Mutating a minibinder against a bacterial methylated-DNA--protein-cysteine methyltransferase

The starting design is an 80-residue minibinder that rests its first and third helices against a bacterial methylated-DNA--protein-cysteine methyltransferase. All structures and binding outcomes here are predicted, and none has been measured.

Target: MTIASTALACRRVSTPIGVLTLVASDVGLRAVLFESEQRSSIDIGSGMPSRTAIRTVDEAARQLEEYFAKDRQGFDLPLDLHGTDFQLAVWNSLAAVAYGETLTYREQADRLAVDGGARAVGAANGKNPVPIVLPCHRVVASDGALTGYVGGIAAKGYLLRLEEQRQPSLFDM

Starting binder: MVDKVMEIQAKFAINMIENILKNLGDEIDEEIKEELEELYEEFMEFYQKGYDPEDPEIWKKFHELLLKFHDLLDEIEEQR

Structure prediction before any mutation:
């Protein structure tokens, strides 16, 4: 007799890289969607989202606002990731790439000890359901080129520049 | 889709409130009935009128209404 809702909670948040759409379930944050993305086929379900889903998506919005304000470097959010075993391994490895640091696709593939190599991890990074929160923007080509990002190259560049600024500079005044 | 989420969720809440008032109205405190009627009107505004879905204050208000509705559902369940 539980009115257990399968409906997802959504919230939008304005950022310097555009409006993000956040999606959460009872389990955790399911998606972070850029405006430029083709609309996801995420089935939000029918019904009313639970208290937990609502609070998760609102907390995610708050943490993202803090991140773009440079008041937060990491995220503390439950995640509800859906993907193949390979995708989940790649996405979970992103949490270990520290704020302000980068990794090459080859280095990521080597750390995962996967046969797919740099191309396979790159494809999985491009399908990251929660970019920024799981920092696929920190994975770059070996020559430093900004190739392949779910939010586009301009957004990737913005995020990397944001994270390179460790202390107030003349521009912060 | 995500671009219609407020409409979908508001309509669900509207239908649920209508069913509660119709089927349980005699079993619910008058104060709770008044709160349900206020929520009904608020959800009707989201359902019938266009809102800017990119306005963060609209999302905050919509989520506050959903949380209030959860609270009232709990109170109604406690009366049964």
């Amino acid at each position: 007799m539980t009115i257990a809702s399968t409906a997802l909670a959504c919230r939008r948040v304005s950022t310097p890289i555009g409006v993000l759409t956040l999606v959460a379930s009872d389990v955790g944050l399911r998606a972070v969607l850029f405006e430029s993305e083709q609309r996801s086929s995420i089935d939000i379900g029918s019904g009313m989202p639970s208290r937990t889903a609502i609070r998760t998506v609102d907390e995610a919005a708050r943490q993202l606002e803090e991140y773009f304000a440079k008041d937060r470097q990491g995220f503390d959010l439950p995640l509800d990731l859906h993907g193949t075993d390979f995708q989940l391994a790649v996405w979970n490895s992103l949490a270990a790439v520290a704020y302000g640091e980068t990794l090459t696709y080859r280095e990521q593939a080597d750390r995962l000890a996967v046969d797919g190599g740099a191309r396979a991890v790159g494809a999985a990074n491009g399908k990251n359901p929660v970019p920024i929160v799981l920092p696929c923007h920190r994975v770059v080509a070996s020559d430093g080129a900004l190739t392949g990002y779910v939010g586009g190259i301009a957004a990737k560049g913005y995020l990397l520049r944001l994270e390179e600024q460790r202390q107030p500079s003349l521009f912060d005044m | 889709m995500v671009d219609k989420v407020m409409e979908i969720q508001a309509k669900f809440a509207i239908n649920m409130i209508e069913n509660i008032l119709k089927n349980l109205g005699d079993e619910i405190d008058e104060e709770i009935k008044e709160e349900l009627e206020e929520l009904y009107e608020e959800f009707m505004e989201f359902y019938q009128k266009g809102y800017d879905p990119e306005d963060p204050e609209i999302w905050k208000k919509f989520h506050e209404l959903l949380l209030k509705f959860h609270d009232l559902l709990d109170e109604i369940e406690e009366q049964r």

From the binder's first helix, Val5, Gln9 and Phe12 reach target Cys10 and the loops around Leu8 and Ile44 to Pro49. Along its third helix, Trp59 and His63 meet the target strand from Cys10 to Arg12, Leu66 and Leu67 cover target Ile54, and His70, Asp71 and Asp74 gather around target Arg51. Each step mutates the running best, initially this design, and is compared with it.

Step 1. Isoleucine 8 to threonine, histidine 63 to glutamine and leucine 67 to glutamate send computed binding sharply down. Gln63 keeps the hydrogen bond to the target's Cys10 backbone but loses target Arg11 and Asp58. Glu67 forms salt bridges with target Arg51 and Arg55 but leaves Ile54, while Thr8 makes no steady contact. The new charge pairs may be poor compensation for lost packing.

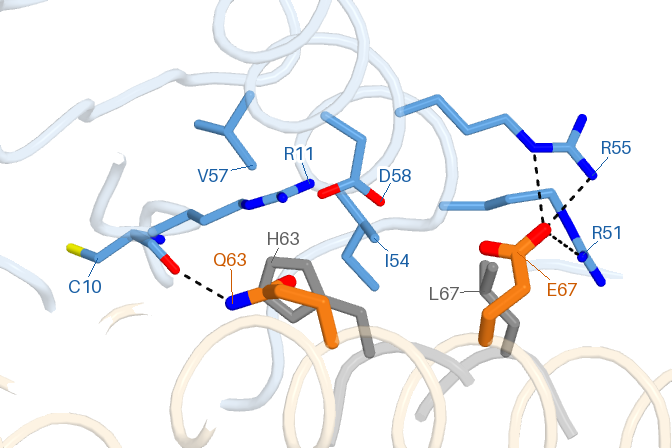
Histidine 63 to glutamine and leucine 67 to glutamate near target Cys10, Arg51, Ile54 and Asp58, with old side chains gray, new ones orange and target residues blue. Throughout, dashed lines are the polar contacts of just the one model drawn; the discussion ignores those that don't recur across predictions.

Step 2. With aspartate 3 to glutamate and aspartate 71 to glycine, the design is predicted to bind much worse. Position 3 only grazes target Arg12 in either form. Gly71 gives up a salt bridge to target Arg51 and may also loosen the helix, making it the likelier cause.

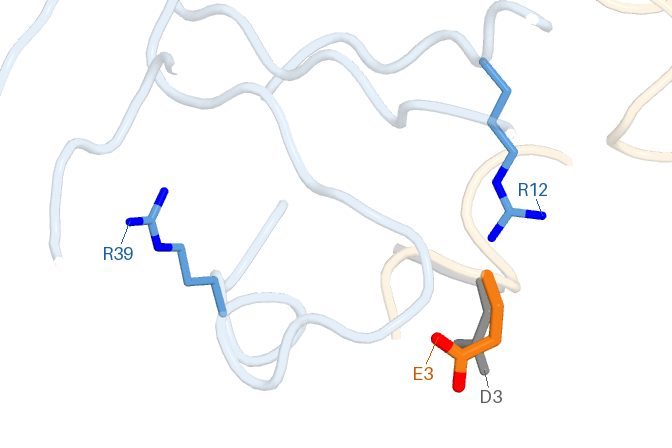
Aspartate 3 to glutamate beside target Arg12 and Arg39.

Step 3. Valine 2 to alanine and tryptophan 59 to serine make the modelled interface deteriorate. Ala2 only brushes target Thr21, where valine packed. Ser59 hydrogen-bonds to the target's Arg12 backbone but cannot span Cys10 to Arg12 as the indole ring did. Both smaller side chains probably bury less surface.

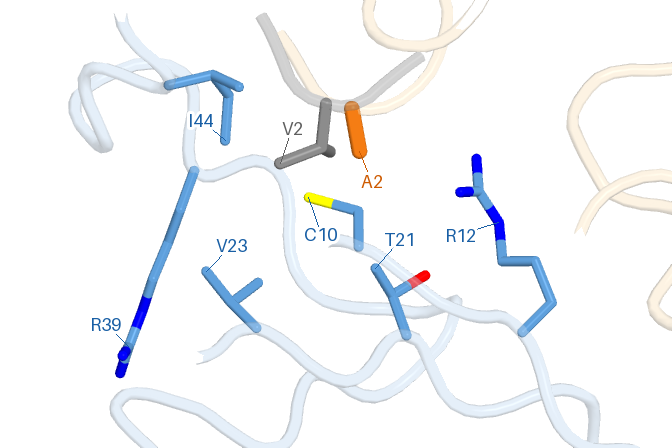
Valine 2 to alanine near target Arg12 and Thr21.

Step 4. Computed binding goes up with glutamate 54 to asparagine, proline 56 to lysine and phenylalanine 69 to methionine. Asn54 stays against target Val19, removes a negative charge near target Glu35 and hydrogen-bonds to target Arg12. Lys56 forms a salt bridge with target Glu65, and Met69 takes over the packing on target Met48. Better charge matching plausibly explains the gain, and this trio joins the running best.

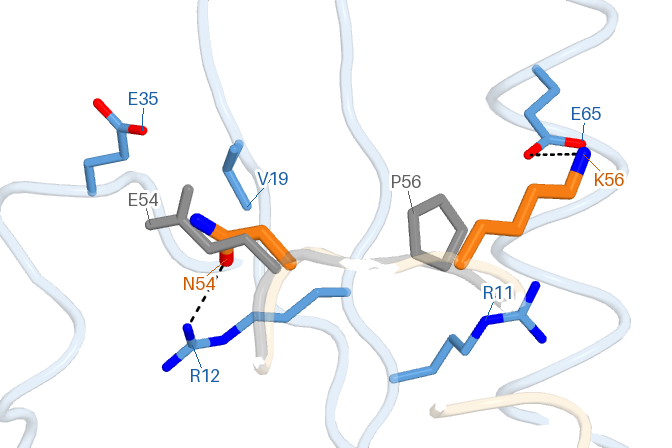
Glutamate 54 to asparagine and proline 56 to lysine with target Arg12, Val19, Glu35 and Glu65.

Step 5. Valine 2 to isoleucine and aspartate 3 to asparagine leave computed binding about level. Ile2 trades packing on target Thr21 for several glancing contacts, and Asn3 is as marginal to target Arg12 as aspartate was. Neither is kept.

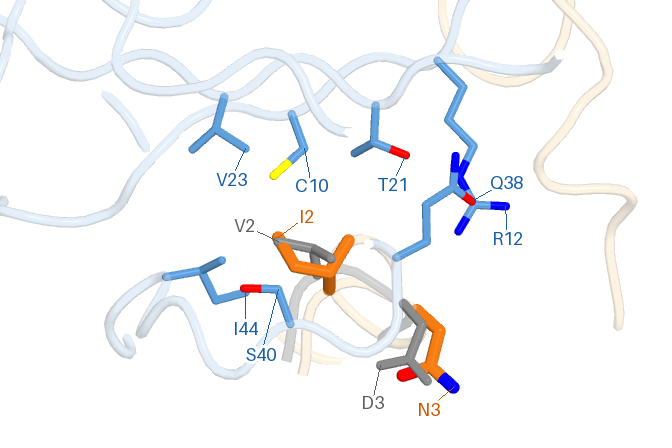
Valine 2 to isoleucine and aspartate 3 to asparagine near target Arg12, Thr21 and Ile44.

Step 6. The design carrying isoleucine 8 to leucine, leucine 67 to alanine and glutamate 77 to lysine is predicted to bind worse. Positions 8 and 77 have little or no target contact before or after. Ala67 no longer reaches target Arg51 or Ile54, which suggests that this site needs nonpolar bulk.

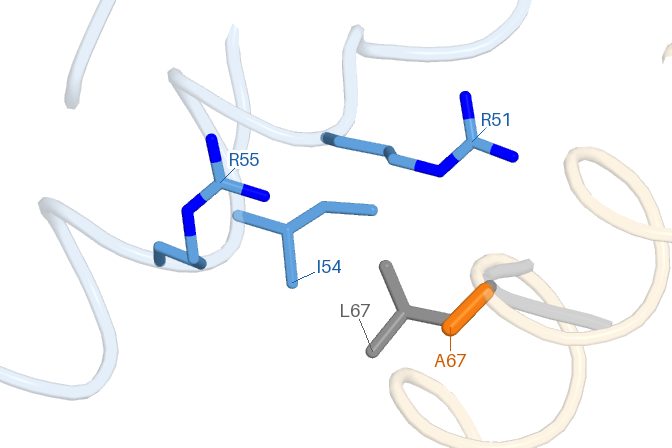
Leucine 67 to alanine facing target Arg51, Ile54 and Arg55.

Step 7. After valine 2 to isoleucine, methionine 6 to tyrosine and methionine 69 to leucine, the modelled interface deteriorates. Ile2 shifts from target Thr21 to Ile42, Tyr6 stays clear of the target, and Leu69 still meets target Met48. Binder Pro53 loses its packing on target Arg12, but the contacts offer no clear explanation.

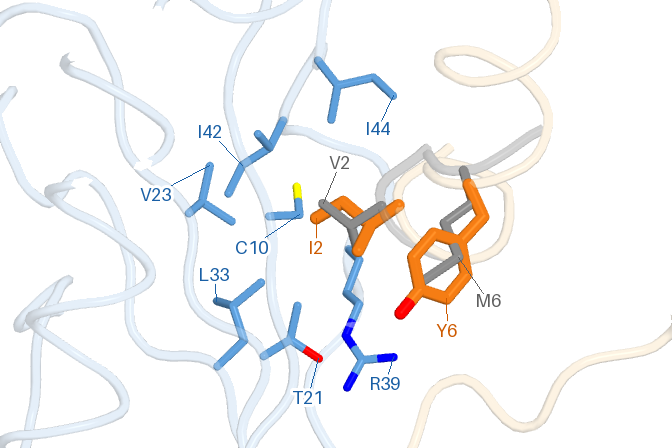
Valine 2 to isoleucine and methionine 6 to tyrosine near target Thr21 and Ile42.

Step 8. Glutamine 9 to methionine and leucine 67 to valine bring computed binding down steeply. Met9 still lies on target Pro49 but lacks the amide that hydrogen-bonded to the target's Leu8 backbone. The shorter Val67 retains target Ile54 and loses Arg51. Binder Asn54 also loses its bond to target Arg12, so several losses may add up.

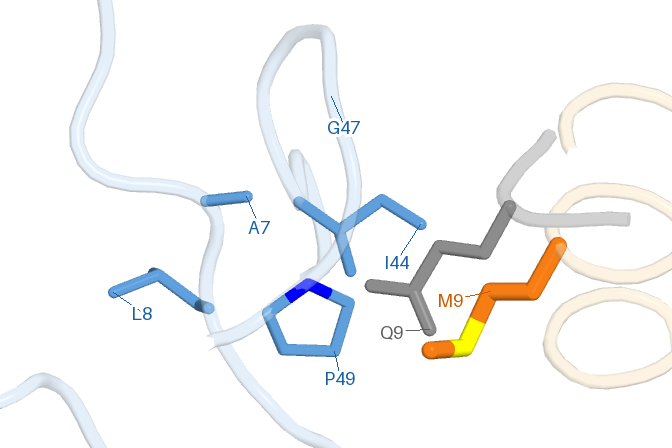
Glutamine 9 to methionine beside target Leu8 and Pro49.

Step 9. Asparagine 54 to glutamine and aspartate 74 to asparagine give a design predicted to bind worse. The longer Gln54 holds neither target Arg12 nor Val19. Neutral Asn74 forfeits a salt bridge to target Arg51, and binder His70 loses its backbone bond to that arginine. Length at 54 and charge at 74 could both matter.

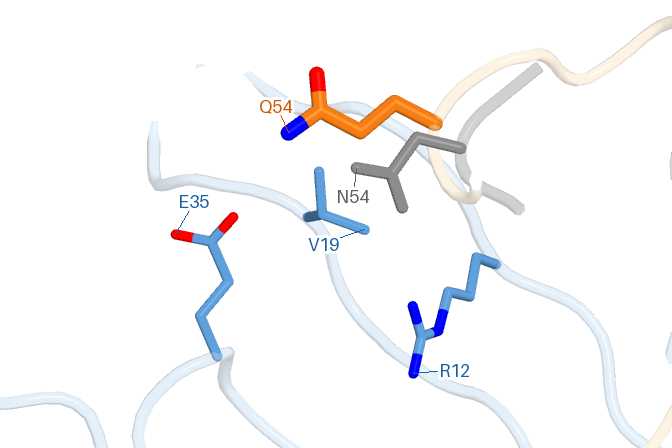
Asparagine 54 to glutamine near target Arg12, Val19 and Glu35.

Step 10. The modelled interface deteriorates badly with lysine 56 to glutamate and histidine 63 to arginine. Glu56 exchanges the salt bridge with target Glu65 for hydrogen bonds to target Ser14. Arg63 pairs with target Asp58, but loses the bond to the target's Cys10 backbone and brings positive charge close to target Arg11. Compact, mostly neutral histidine seems better suited to sitting between these opposite charges.

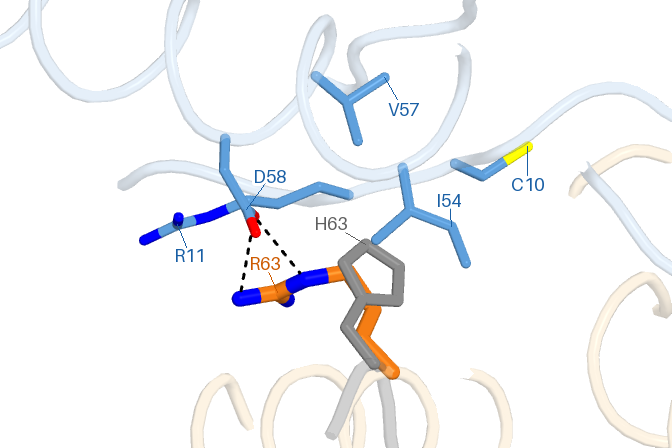
Histidine 63 to arginine among target Cys10, Arg11, Ile54 and Asp58.

Step 11. With proline 53 to glutamine and lysine 60 to aspartate, the modelled interface improves. Gln53 packs against target Arg12, as proline did. Lys60 scarcely touched target Arg11, whereas Asp60 forms a salt bridge with it. Binder Lys56 gains a backbone hydrogen bond to that arginine, although their like charges now lie close. The charge reversal is the likelier contributor, and both mutations enter the running best.

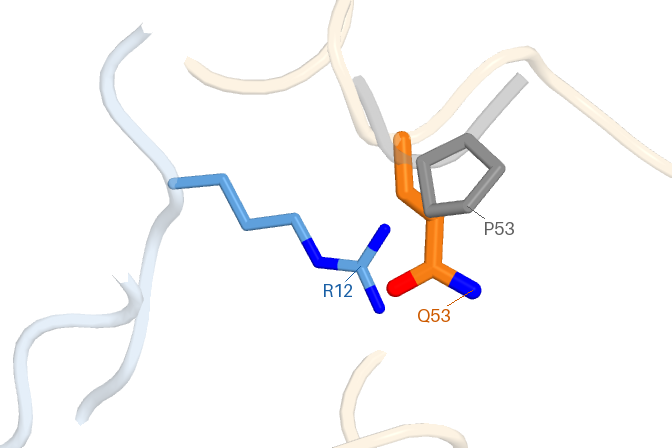
Proline 53 to glutamine against target Arg12.

Step 12. Computed binding hardly moves with aspartate 3 to histidine and leucine 67 to phenylalanine. His3 gains packing and a hydrogen bond with target Arg39, while Phe67 keeps target Arg51 and Ile54 and adds Arg55. A larger nonpolar group appears tolerated at 67, but neither mutation is carried forward.

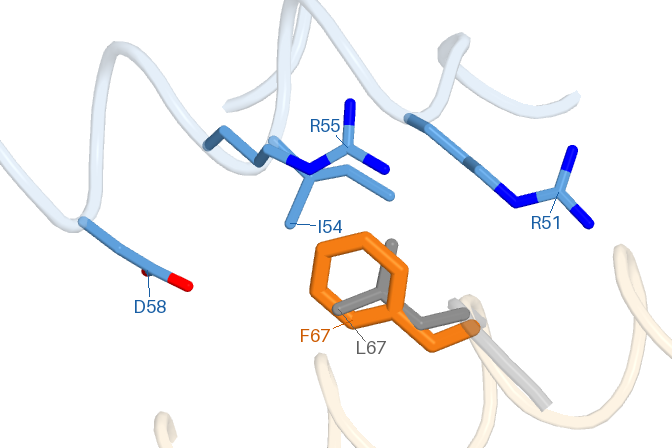
Leucine 67 to phenylalanine against target Arg51, Ile54 and Arg55.

Step 13. Tryptophan 59 to histidine, histidine 70 to asparagine and aspartate 71 to valine yield a design predicted to bind far worse. His59 bonds to the target's Arg12 backbone but loses Cys10. Asn70 keeps the bond to the target's Pro49 backbone while leaving Met48 and Ser50, and Val71 cannot form a salt bridge with target Arg51. Weakening both ends of the third helix probably accounts for the drop.

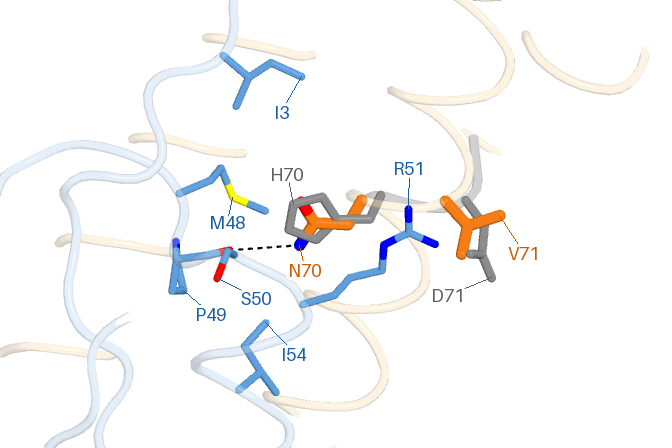
Histidine 70 to asparagine and aspartate 71 to valine beside target Met48, Pro49, Ser50 and Arg51.

Step 14. Phenylalanine 12 to tyrosine and methionine 16 to phenylalanine leave the modelled interface about as good as before. Tyr12 covers target Gly47 and Met48 just as phenylalanine did. Phe16 adds packing on target Met1 and Ile3, a possibly mobile chain end that may offer little grip. The running best stands.

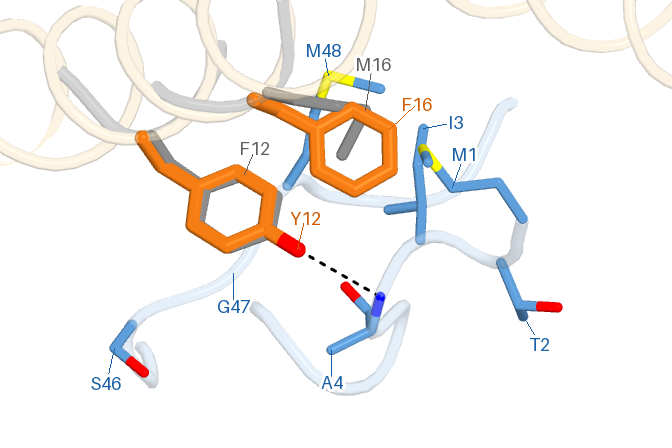
Phenylalanine 12 to tyrosine and methionine 16 to phenylalanine near target Met1, Ile3, Gly47 and Met48.

Step 15. Computed binding goes down heavily after glutamine 9 to tryptophan, tryptophan 59 to aspartate and glutamate 77 to phenylalanine. Trp9 packs more widely but swaps the target's Leu8 backbone for that of Gly47 as its hydrogen-bond partner. Asp59 pairs with target Arg12 at the expense of packing across Cys10 to Arg12, and position 77 remains out of contact. As with serine and histidine, a polar bond at 59 seems not to replace the large ring.

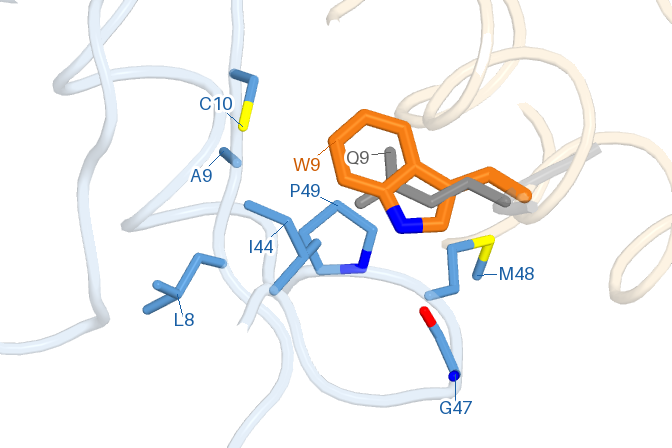
Glutamine 9 to tryptophan among target Leu8, Cys10, Gly47 and Pro49.

Step 16. Methionine 1 to serine and glutamate 7 to lysine make little difference to computed binding. Position 1 only skims the target loop around Ser40 and Ile44, and position 7 has no steady contact in either form. Neither mutation is retained.

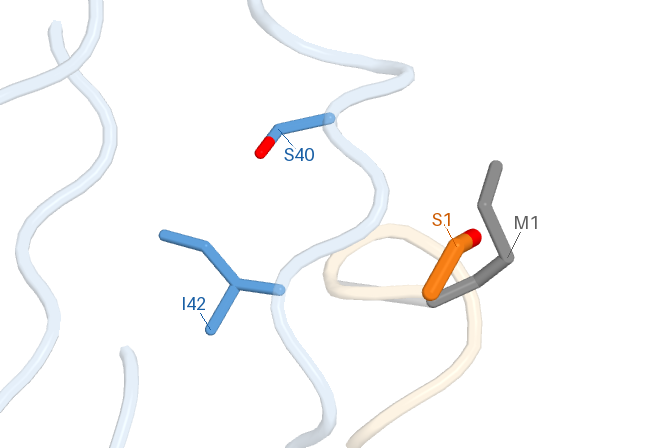
Methionine 1 to serine near target Ser40 and Ile42.

Step 17. With valine 2 to glutamate and lysine 56 to leucine, the design is predicted to bind worse. Glu2 abandons the packing on target Thr21. Leu56 keeps the backbone bond to target Arg11 and touches target Val13, but loses the salt bridge to target Glu65. Relief from the like charge of Arg11 apparently does not offset these losses.

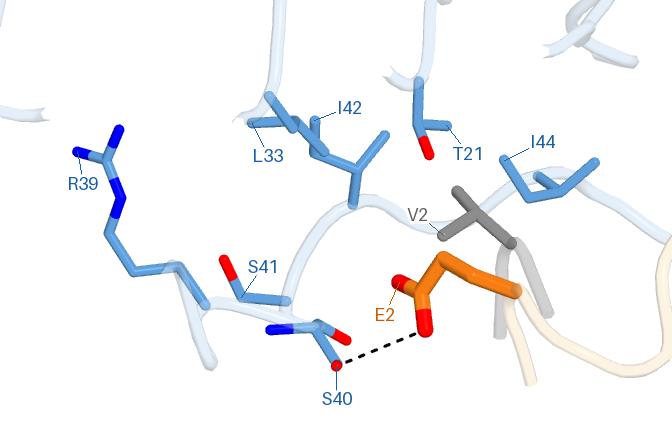
Valine 2 to glutamate near target Thr21, Ser40 and Ile42.

The best design overall comes from step 11 and carries Gln53, Asn54, Lys56, Asp60 and Met69. It is predicted to bind better than the start, with a confidently modelled interface.

Final binder: MVDKVMEIQAKFAINMIENILKNLGDEIDEEIKEELEELYEEFMEFYQKGYDQNDKEIWDKFHELLLKMHDLLDEIEEQR

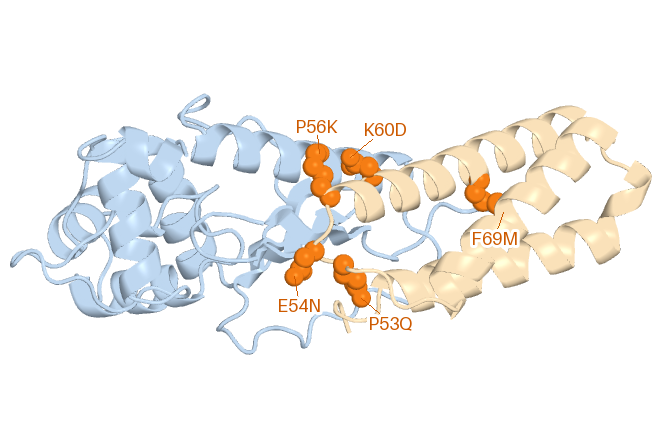
The final complex, with the target pale blue, the binder pale orange and side chains that differ from the start as orange spheres.

Because the mutations came in groups, the preferences at single positions are inferences. The predictions favor a third helix with tryptophan at 59 across target Cys10 to Arg12, histidine at 63 between that strand and target Asp58, and histidine at 70 along target Met48 to Arg51. Position 67 suits leucine or phenylalanine over target Arg51 and Ile54, alongside Leu66 and Met69 on target Met48. Elsewhere they favor valine at 2 on target Thr21, glutamine at 9 for the target's Leu8 backbone, and an aromatic ring at 12 on target Gly47 and Met48.

Around this core, the predictions favor matched charges: aspartates at 71 and 74 for target Arg51, aspartate at 60 for target Arg11, and lysine at 56 for target Glu65, with a short neutral amide at 54 near target Arg12 and Glu35. They disfavor shrinking the side chains at 59 or 67, trading their packing for salt bridges, crowding target Arg11 with arginine at 63, and removing the acids around target Arg51.